# Designing a minibinder against a helical face of speriolin

The helical face of speriolin (from Neognathae) addressed here posed a problem of mixed chemistry. Exposed methionine, leucine and valine side chains lay close to glutamates and arginines. Covering nonpolar surface generally helps proteins associate, while burying a charge without a partner is costly, and a binder had to cope with both over a short distance. Every structure and binding outcome described below came from computation, and none was measured.

Target sequence: MDNGVNPYMGVQGYRAGTRNPTWRELVGEVAFQLDRRILASVFPDHERLYGYTVNNIPERIMALALEAAPGSPSERRSLGAVQRYLSVMRRLQSRGYRRSVHPALSEALVNTCGVLASPGGRGLNLNLSPGCLRRALAETLPGAALADALVLLECLEEMAREDGHPLFCW

Starting minibinder, 67 residues: SIEDLFEGFDSAKSIKRLFSKISSDERDRLFESFLLFFIDEYRDGGSNKEQYIRLFSIIMEIYLEAN

In silico complex, binder last:
């Protein structure tokens, strides 16, 4: 049992967004947004990614390919996902992303820190400048984890620059 | 054969050495050939889909480590 459970898990009726987010929730959101961006880049035509994680992308791609009918559109889509996954991983690896470290770190951060409540489109009136997010990481994380968490933020900034969307999308 | 790749420590080292000796474009083509080969092997009578999924995942990790 990891200790990454959101302290609000199991509290029925607690309303997300009735309070200002903590810096801890911002840290978790960086990790969550990165992982969702990676998954969306690899699987752009999928409407449901339940159970998909960055760690299991290779397994998901192969399972889809093996279950598809020969020559079907589904088989062709899974072969395309291979190329998109390799492309995004090479791009993130150039920013210091490591498959042996960062997928697990992202999951741990989401589990221990929680994420932002969905704010209904107007967003939080938070300054989400690069300096603000770097400070949130530094104030929340011990030095051993901070360097790797900064890699996650660098990667999220790279994904946002490439796709043209804000750092946090809801 | 597939089970040898799946279980073999020496097989993984051999694949890693091969990937390190060829160009990035050659690695991409070789990796796609592995994928298509595994799909064909499974369809020709493979009975354990999970072995192919696991082997593909291992080779993909080796590929990414080589880059």
């Amino acid at each position: 049992m990891d200790n990454g459970v959101n302290p609000y898990m199991g509290v029925q009726g607690y309303r997300a967004g009735t309070r200002n987010p903590t810096w801890r929730e911002l840290v978790g959101e960086v990790a969550f947004q990165l992982d969702r961006r990676i998954l969306a880049s690899v699987f752009p035509d999928h409407e449901r990614l339940y159970g998909y994680t960055v760690n299991n992308i290779p397994e998901r791609i192969m399972a889809l390919a093996l279950e598809a009918a020969p020559g079907s559109p589904s088989e062709r889509r899974s072969l395309g996902a291979v190329q998109r996954y390799l492309s995004v991983m090479r791009r993130l690896q150039s920013r210091g992303y490591r498959r042996s470290v960062h997928p697990a770190l992202s999951e741990a951060l989401v589990n221990t820190c929680g994420v932002l409540a969905s704010p209904g489109g107007r967003g939080l009136n938070l300054n989400l400048s690069p300096g603000c997010l770097r400070r949130a990481l530094a104030e929340t994380l011990p030095g051993a984890a901070l360097a790797d968490a900064l890699v996650l933020l660098e990667c999220l900034e790279e994904m946002a620059r490439e796709d043209g969307h804000p750092l946090f999308c809801w | 054969s597939i089970e040898d790749l799946f279980e073999g420590f020496d097989s993984a080292k051999s694949i890693k050495r091969l990937f390190s000796k060829i160009s990035s474009d050659e690695r991409d083509r070789l990796f796609e050939s592995f994928l298509l080969f595994f799909i064909d092997e499974y369809r020709d009578g493979g009975s354990n889909k999970e072995q192919y999924i696991r082997l593909f995942s291992i080779i993909m990790e080796i590929y990414l480590e080589a880059n």

The binder met the target with its third and fourth helices. Each trial made a single mutation in the current lead, meaning the best design up to that point, and was judged against it.

## The end of helix 4 and the middle of helix 3

The first trial put aspartate in place of Glu61 on helix 4, and the predicted effect was neutral. The shorter acid still formed a salt bridge with target Arg99, although binder Leu64 lost touch with that arginine. Either length of side chain seemed able to supply the charge. The starting design remained the current lead.

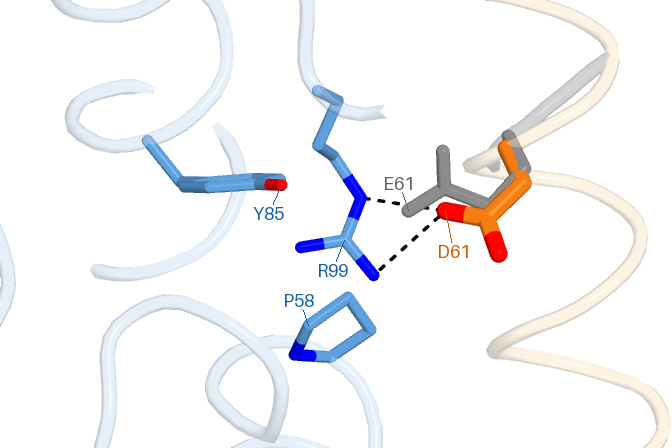
Aspartate in place of Glu61, with the old side chain in gray, the new one in orange, and target Pro58, Tyr85 and Arg99 in blue. These views use one predicted model apiece and draw its polar contacts as dashes; the discussion ignores those that don't recur across predictions.

Tryptophan in place of Glu32, on helix 3, was predicted to stabilize the complex greatly. The glutamate had rested against target Gln83 and hydrogen-bonded to it. Tryptophan gave up that bond but stayed against Gln83 and also covered target Val82. Elsewhere, binder Leu36, Ile39 and Ile53 drew away from target Leu79, Ala65 and Leu66, respectively. A broad indole ring probably suited this partly nonpolar patch well enough to outweigh those losses, since an exposed hydrogen bond competes with water and often contributes little. The mutation was carried forward.

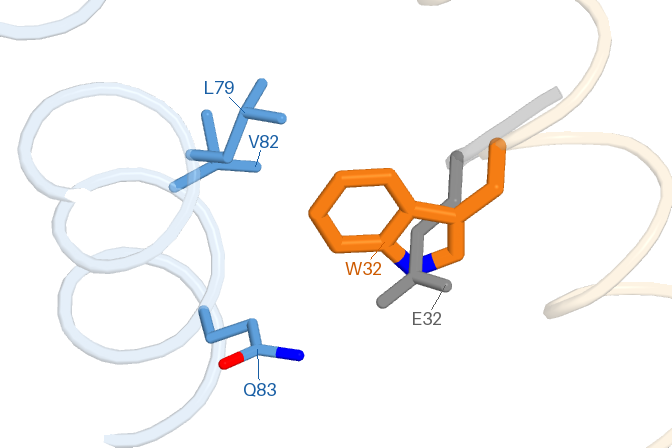
Tryptophan in place of Glu32, beside target Leu79, Val82 and Gln83.

One turn along the helix, phenylalanine in place of Leu35 scored above the current lead. Leucine had sat among target Met62, Leu79 and Val82. The ring kept these partners and extended to target Ala65, with which binder Ile39 also regained contact. The larger side chain likely filled this nonpolar hollow more completely. The design with Trp32 and Phe35 became the current lead.

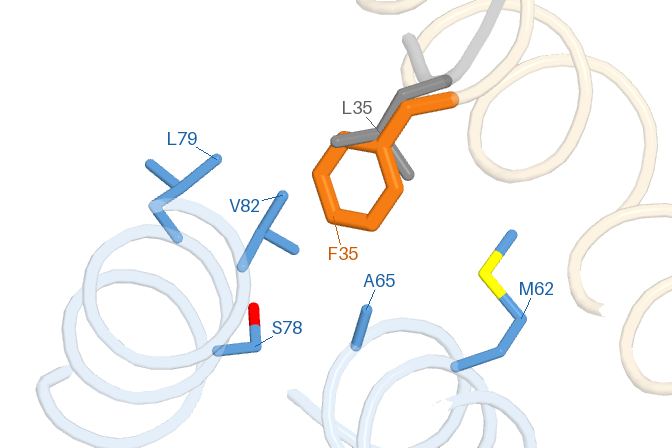
Phenylalanine in place of Leu35, among target Met62, Ala65, Leu79 and Val82.

Leucine in place of Ile39, a further turn along, was computed to be strongly unfavorable. Isoleucine had touched target Ala65, whereas leucine reached both Ala65 and Leu66. However, binder Arg43 lost its hydrogen bond to the backbone of target Ala68. Moving the branch point of the side chain may have disturbed the seating of this end of the helix, so an added nonpolar contact was no guarantee of a better fit. Ile39 was retained.

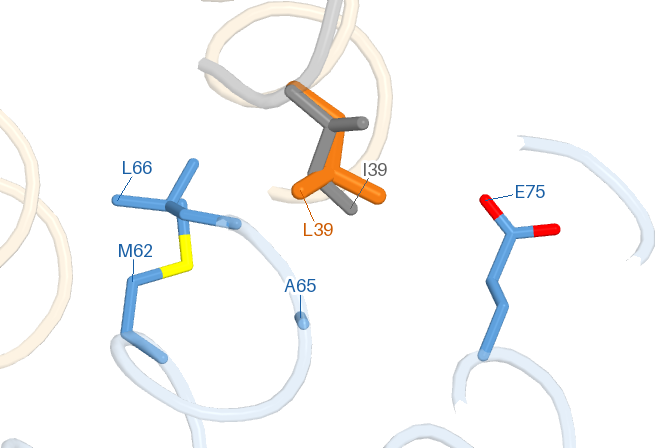
Leucine in place of Ile39, near target Met62, Ala65, Leu66 and Glu75.

## The two ends of the interface

With isoleucine in place of Leu64, near the end of helix 4, the predicted effect was negative. Leucine had lain against target Tyr85, Leu86, Met89 and Arg99, with a backbone hydrogen bond to target Gln93. Isoleucine preserved everything except the contact with Arg99. The two isomers are similarly hydrophobic, which pointed to shape as the cause, and the current lead kept its leucine.

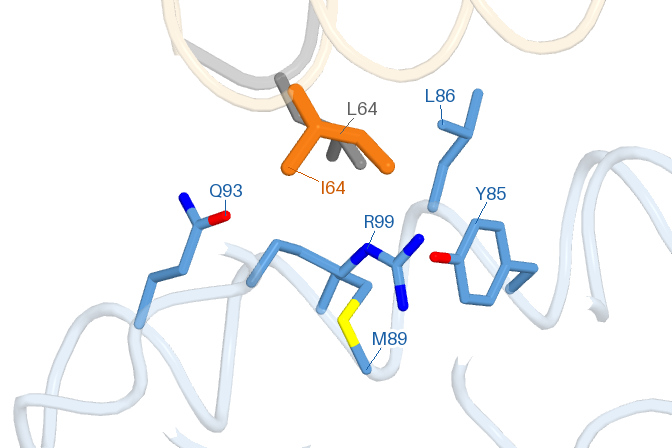
Isoleucine in place of Leu64, with target Tyr85, Leu86, Met89, Gln93 and Arg99.

At the opposite end of the interface, lysine in place of Arg43 on helix 3 scored far below the current lead. Arginine had hydrogen-bonded to the backbone of target Ala68, leaned on Pro70 in the same loop and formed a salt bridge with target Glu75. Lysine reproduced the polar interactions but left Pro70 uncovered. Positive charge alone was apparently insufficient, perhaps because a small amino group cannot lie against a proline ring as a flat guanidinium group can.

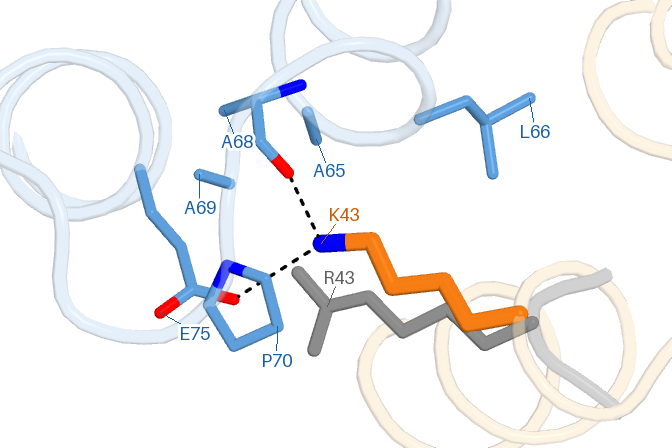
Lysine in place of Arg43, facing target Ala68, Pro70 and Glu75.

Histidine in place of Arg43 was computed to be unfavorable, though less so than lysine. It kept the hydrogen bond to target Ala68 and the contact with Pro70 but lost the salt bridge to Glu75, while binder Lys49 came to rest against target Glu67. Taken together, the trials at this position suggested that a flat group against the proline and a charge for the glutamate both mattered, the former possibly more. Arginine offered both and stayed.

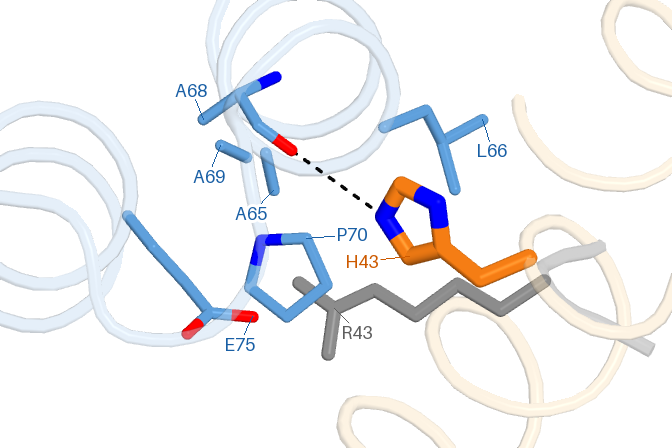
Histidine in place of Arg43, facing target Ala68, Pro70 and Glu75.

Back on helix 4, tyrosine in place of Leu64 was predicted to destabilize the complex severely. It hydrogen-bonded to target Tyr85 and still touched Arg99, but leucine's nonpolar contacts with target Tyr85, Leu86 and Met89 disappeared, as did the backbone bond to Gln93. Binder Phe35 picked up target Ile61. The long, rigid ring probably could not fit where leucine had, and the mutation was dropped.

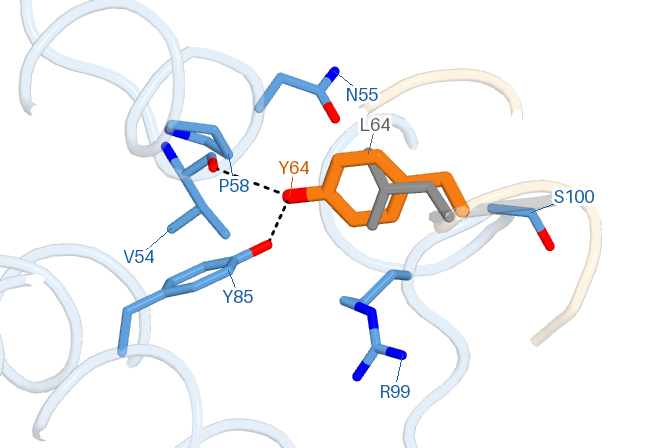
Tyrosine in place of Leu64, with the old binder laid onto the new pose, near target Pro58, Tyr85 and Arg99.

## Around target Val82, Tyr85 and Leu86

Alanine in place of Met60, on helix 4, scored about level with the current lead. Methionine had spanned target Pro58, Tyr85 and Leu86, while alanine reached only Pro58, and binder Phe35 again gained target Ile61. That most of the side chain could be removed at no clear cost suggested that methionine contributed little overall, despite its contacts. The current lead was unchanged.

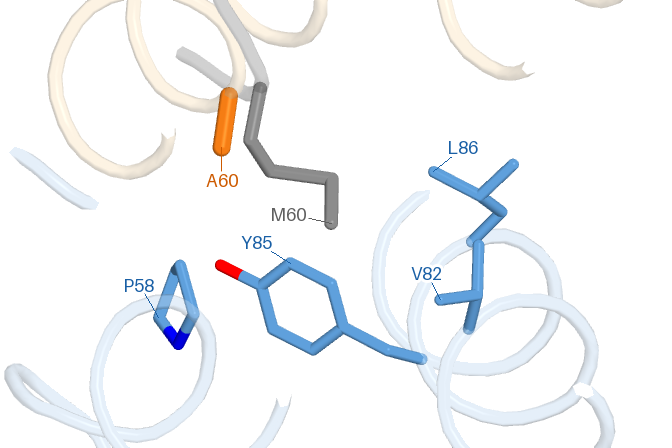
Alanine in place of Met60, near target Pro58, Val82, Tyr85 and Leu86.

For histidine in place of Phe35, in the middle of helix 3, the predicted effect was strongly negative. Phenylalanine had been surrounded by target Met62, Ala65, Leu79 and Val82. The variant could not be placed reliably on the target, so its contacts were unknown. Since both leucine and phenylalanine had been accommodated here, the likely problem was a polar imidazole in a hollow whose nonpolar lining offered it no good hydrogen-bond partner.

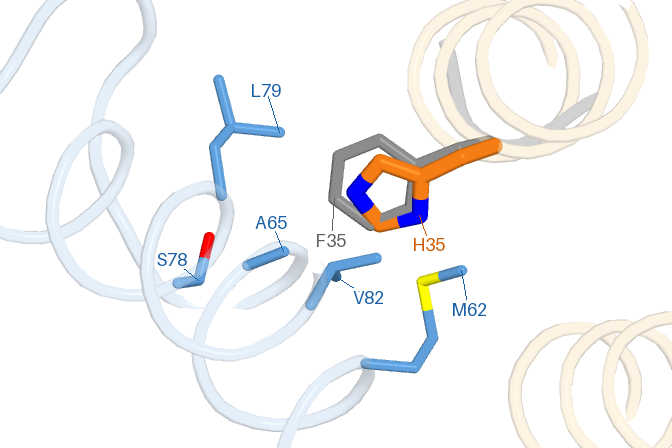
Histidine in place of Phe35, with target Met62, Ala65, Leu79 and Val82.

A turn earlier on the same helix, tyrosine in place of Phe31 was computed to be highly unfavorable. The original ring had rested on target Val82 and Leu86, and with tyrosine no trustworthy model of the complex emerged. The only chemical difference was a hydroxyl group, which may have lacked room or been cut off from water. Phe31 stayed in the current lead.

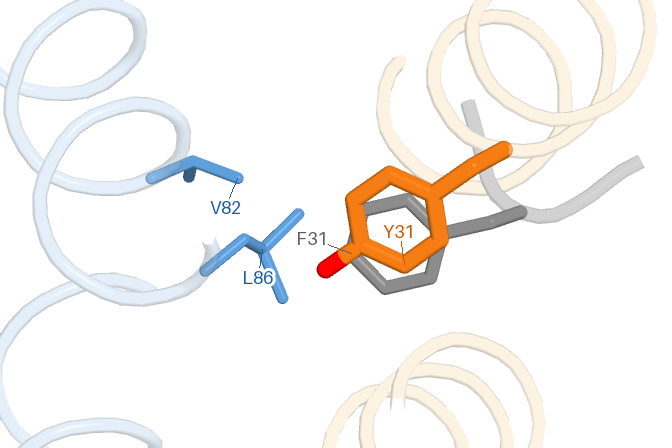
Tyrosine in place of Phe31, with target Val82 and Leu86.

Aspartate in place of Leu64 on helix 4 scored far below the current lead. It formed salt bridges with target Arg90 and Arg99, at the expense of all leucine's nonpolar contacts and the backbone bond to target Gln93. The changes spread along helix 3, where binder Phe31 left target Leu86 and binder Arg43 lost its hold on target Ala68 and Pro70. New contacts from binder Phe35, Tyr42 and Arg43 to target Ile61, Met62 and Leu66, respectively, did not compensate. Along with the isoleucine and tyrosine results, this implied that position 64 needed both the shape and the nonpolar character of leucine.

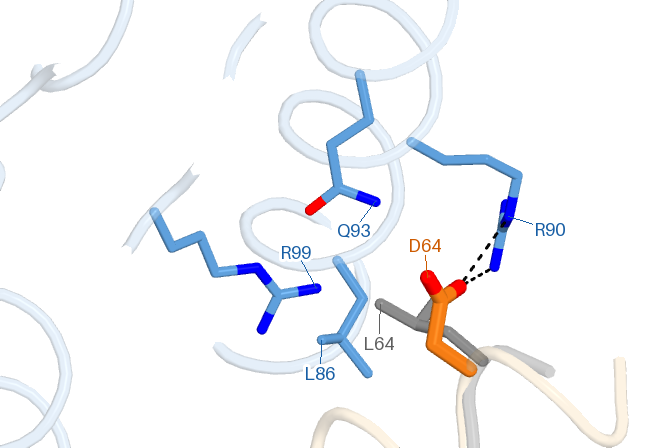
Aspartate in place of Leu64, with the old binder laid onto the new pose, near target Leu86, Arg90, Gln93 and Arg99.

Aspartate in place of Met60, one turn earlier, was predicted to stabilize the complex. It gave up methionine's contact with target Leu86 but remained against Pro58 and Tyr85, adding a hydrogen bond to Tyr85 and a salt bridge to target Arg99. Binder Phe31, Trp32 and Phe35 gained contacts with target Tyr85, Leu86 and Ile61, respectively, while binder Leu64 lost Tyr85. Because alanine had been neutral here, the benefit probably came from the new polar interactions more than from the removal of bulk. Asp60 joined Trp32 and Phe35 in the current lead.

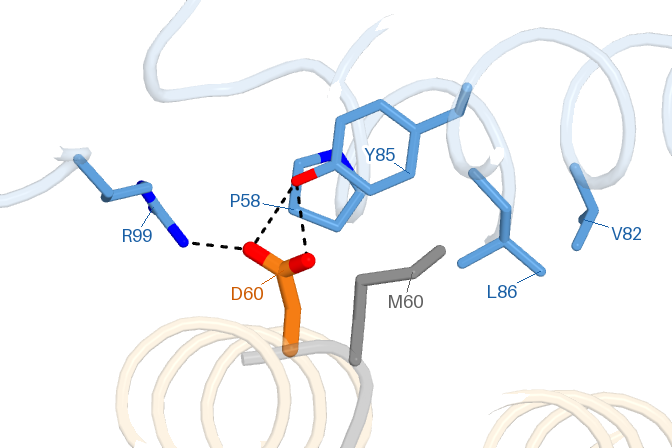
Aspartate in place of Met60, near target Pro58, Tyr85, Leu86 and Arg99.

## The flanks of helix 4

Leucine in place of Tyr63 made no appreciable difference to the prediction. Tyrosine had touched target Leu86, whereas leucine found no consistent partner, and binder Leu64 lost target Met89. Elsewhere, binder Ser24 made a backbone hydrogen bond to target Arg90. Binder Arg27 hydrogen-bonded to target Gln93 but also approached the like charge of Arg90. Either these changes offset one another or the tyrosine had mattered little. The mutation was not kept.

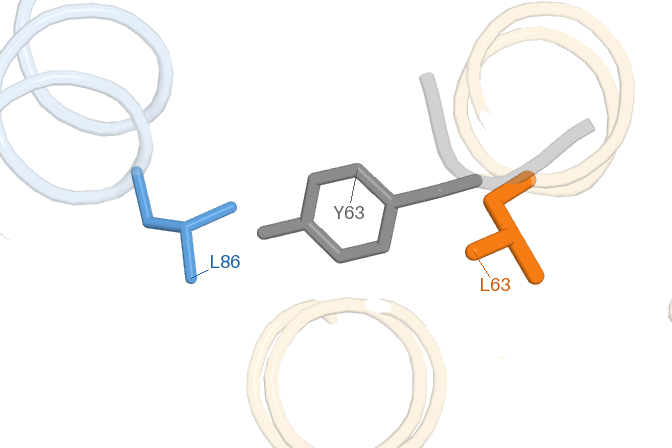
Leucine in place of Tyr63, beside target Leu86.

Valine in place of Ser57 was computed to be neutral. Both side chains lay against target Glu59, and no other contact changed. Exchanging a small polar residue for a nonpolar one presumably buried little useful surface at this charged edge, and the current lead kept serine.

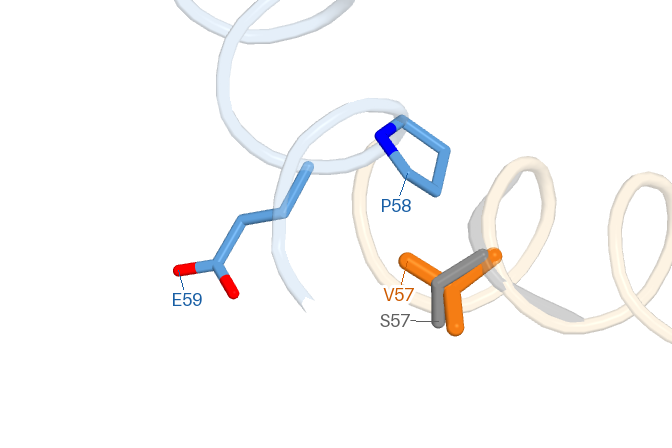
Valine in place of Ser57, beside target Pro58 and Glu59.

## The binder's aromatic side chains

The predicted effect of aspartate in place of Tyr42, late in helix 3, was large and negative. Tyrosine had covered target Leu66, and the variant's position on the target was too uncertain to interpret. A short carboxylate would make a poor cover for leucine and might also be repelled by nearby target Glu67, although the trial could not separate these explanations.

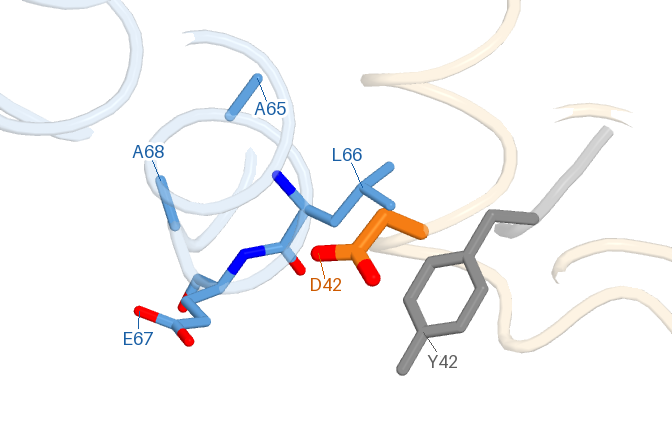
Aspartate in place of Tyr42, with the variant laid onto the earlier design's pose, near target Ala65, Leu66, Glu67 and Ala68.

With histidine in place of Phe31 on helix 3, the design scored far below the current lead. Phenylalanine by now lay against target Val82, Tyr85 and Leu86, while the histidine variant yielded no dependable binding arrangement. Both tyrosine and histidine had preserved an aromatic ring while adding polar atoms, so this patch appeared to call for a wholly nonpolar side chain.

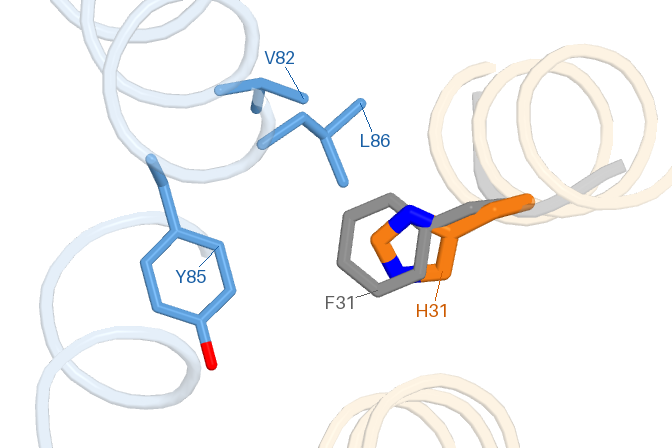
Histidine in place of Phe31, with the variant laid onto the earlier design's pose, near target Val82, Tyr85 and Leu86.

Glutamine in place of Phe38, also on helix 3, was predicted to destabilize the complex greatly. Like phenylalanine, it touched target Met62, but neighboring binder Ile39 lost the contact with target Leu66 that it made in the current lead. A flexible, polar amide was probably a poor substitute for an aromatic face, which pairs well with methionine's polarizable sulfur. Phe38 was retained.

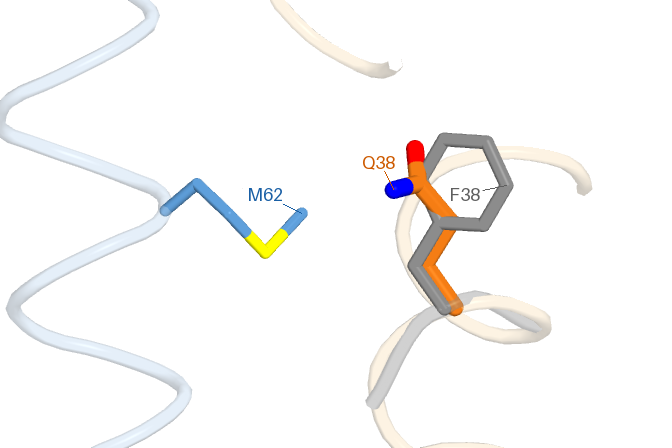
Glutamine in place of Phe38, beside target Met62.

On helix 4, tyrosine in place of Phe56 was computed to be strongly unfavorable. Both rings sat against target Pro58 and Met62, so the local contacts did not explain the result. Farther away, binder Trp32 parted from target Leu86, and binder Lys49 lost its contact and salt bridge with target Glu67. Accommodating the hydroxyl may have shifted the binder enough to affect both places. The mutation was not carried forward.

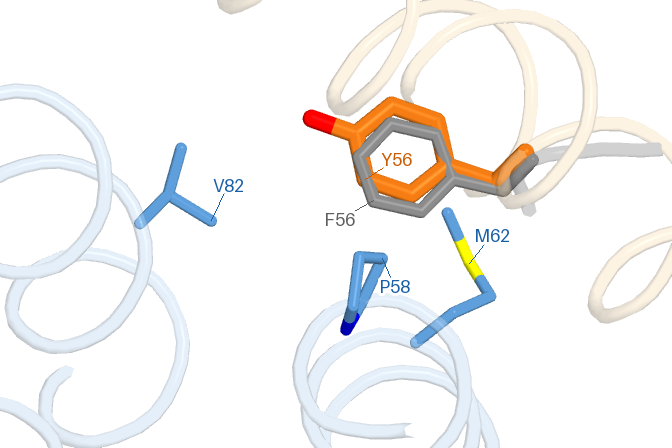
Tyrosine in place of Phe56, near target Pro58, Met62 and Val82.

## The interface as a whole

The best design overall carried tryptophan in place of Glu32, phenylalanine in place of Leu35 and aspartate in place of Met60. It scored far above the starting design, and its interface was predicted with confidence.

Final sequence: SIEDLFEGFDSAKSIKRLFSKISSDERDRLFWSFFLFFIDEYRDGGSNKEQYIRLFSIIDEIYLEAN

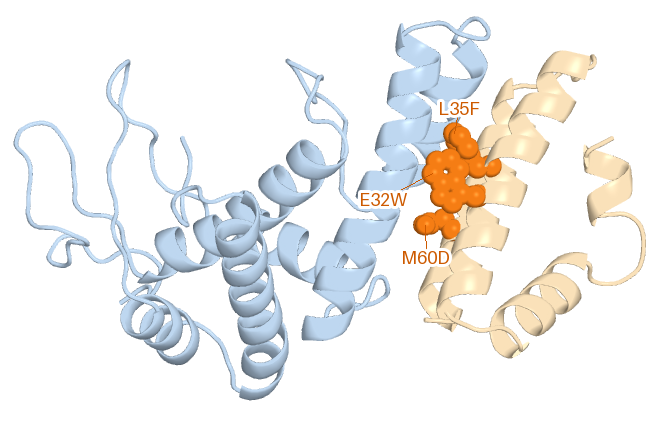
The whole final complex, with speriolin in pale blue, the binder in pale orange and the side chains that differ from the start as orange spheres.

At the center of this site, the predictions favored large, mostly nonpolar rings. Binder Phe31, Trp32 and Phe35 together covered target Leu79, Val82 and Leu86, with Phe35 also reaching Met62 and Ala65. Binder Phe38 and Phe56 flanked target Met62, while binder Tyr42 and the branched Ile39 covered target Leu66.

Toward the edges, they favored charged residues that also fitted the adjoining surface. Arginine at binder position 43 engaged target Ala68, Pro70 and Glu75, and aspartate at 60 paired with target Tyr85 and Arg99. Position 64, though close to target arginines, was best served by leucine against target Met89 and Arg99. Binder positions 57, 61 and 63 each tolerated the one replacement tried.

The changes to avoid, according to the predictions, were added polarity at binder positions 31, 35, 38 and 56, an acid at 42 or 64, and a bulky ring at 64. Seemingly conservative exchanges were also disfavored at 39, 43 and 64, where speriolin appeared to want a particular side-chain shape as well as suitable chemistry.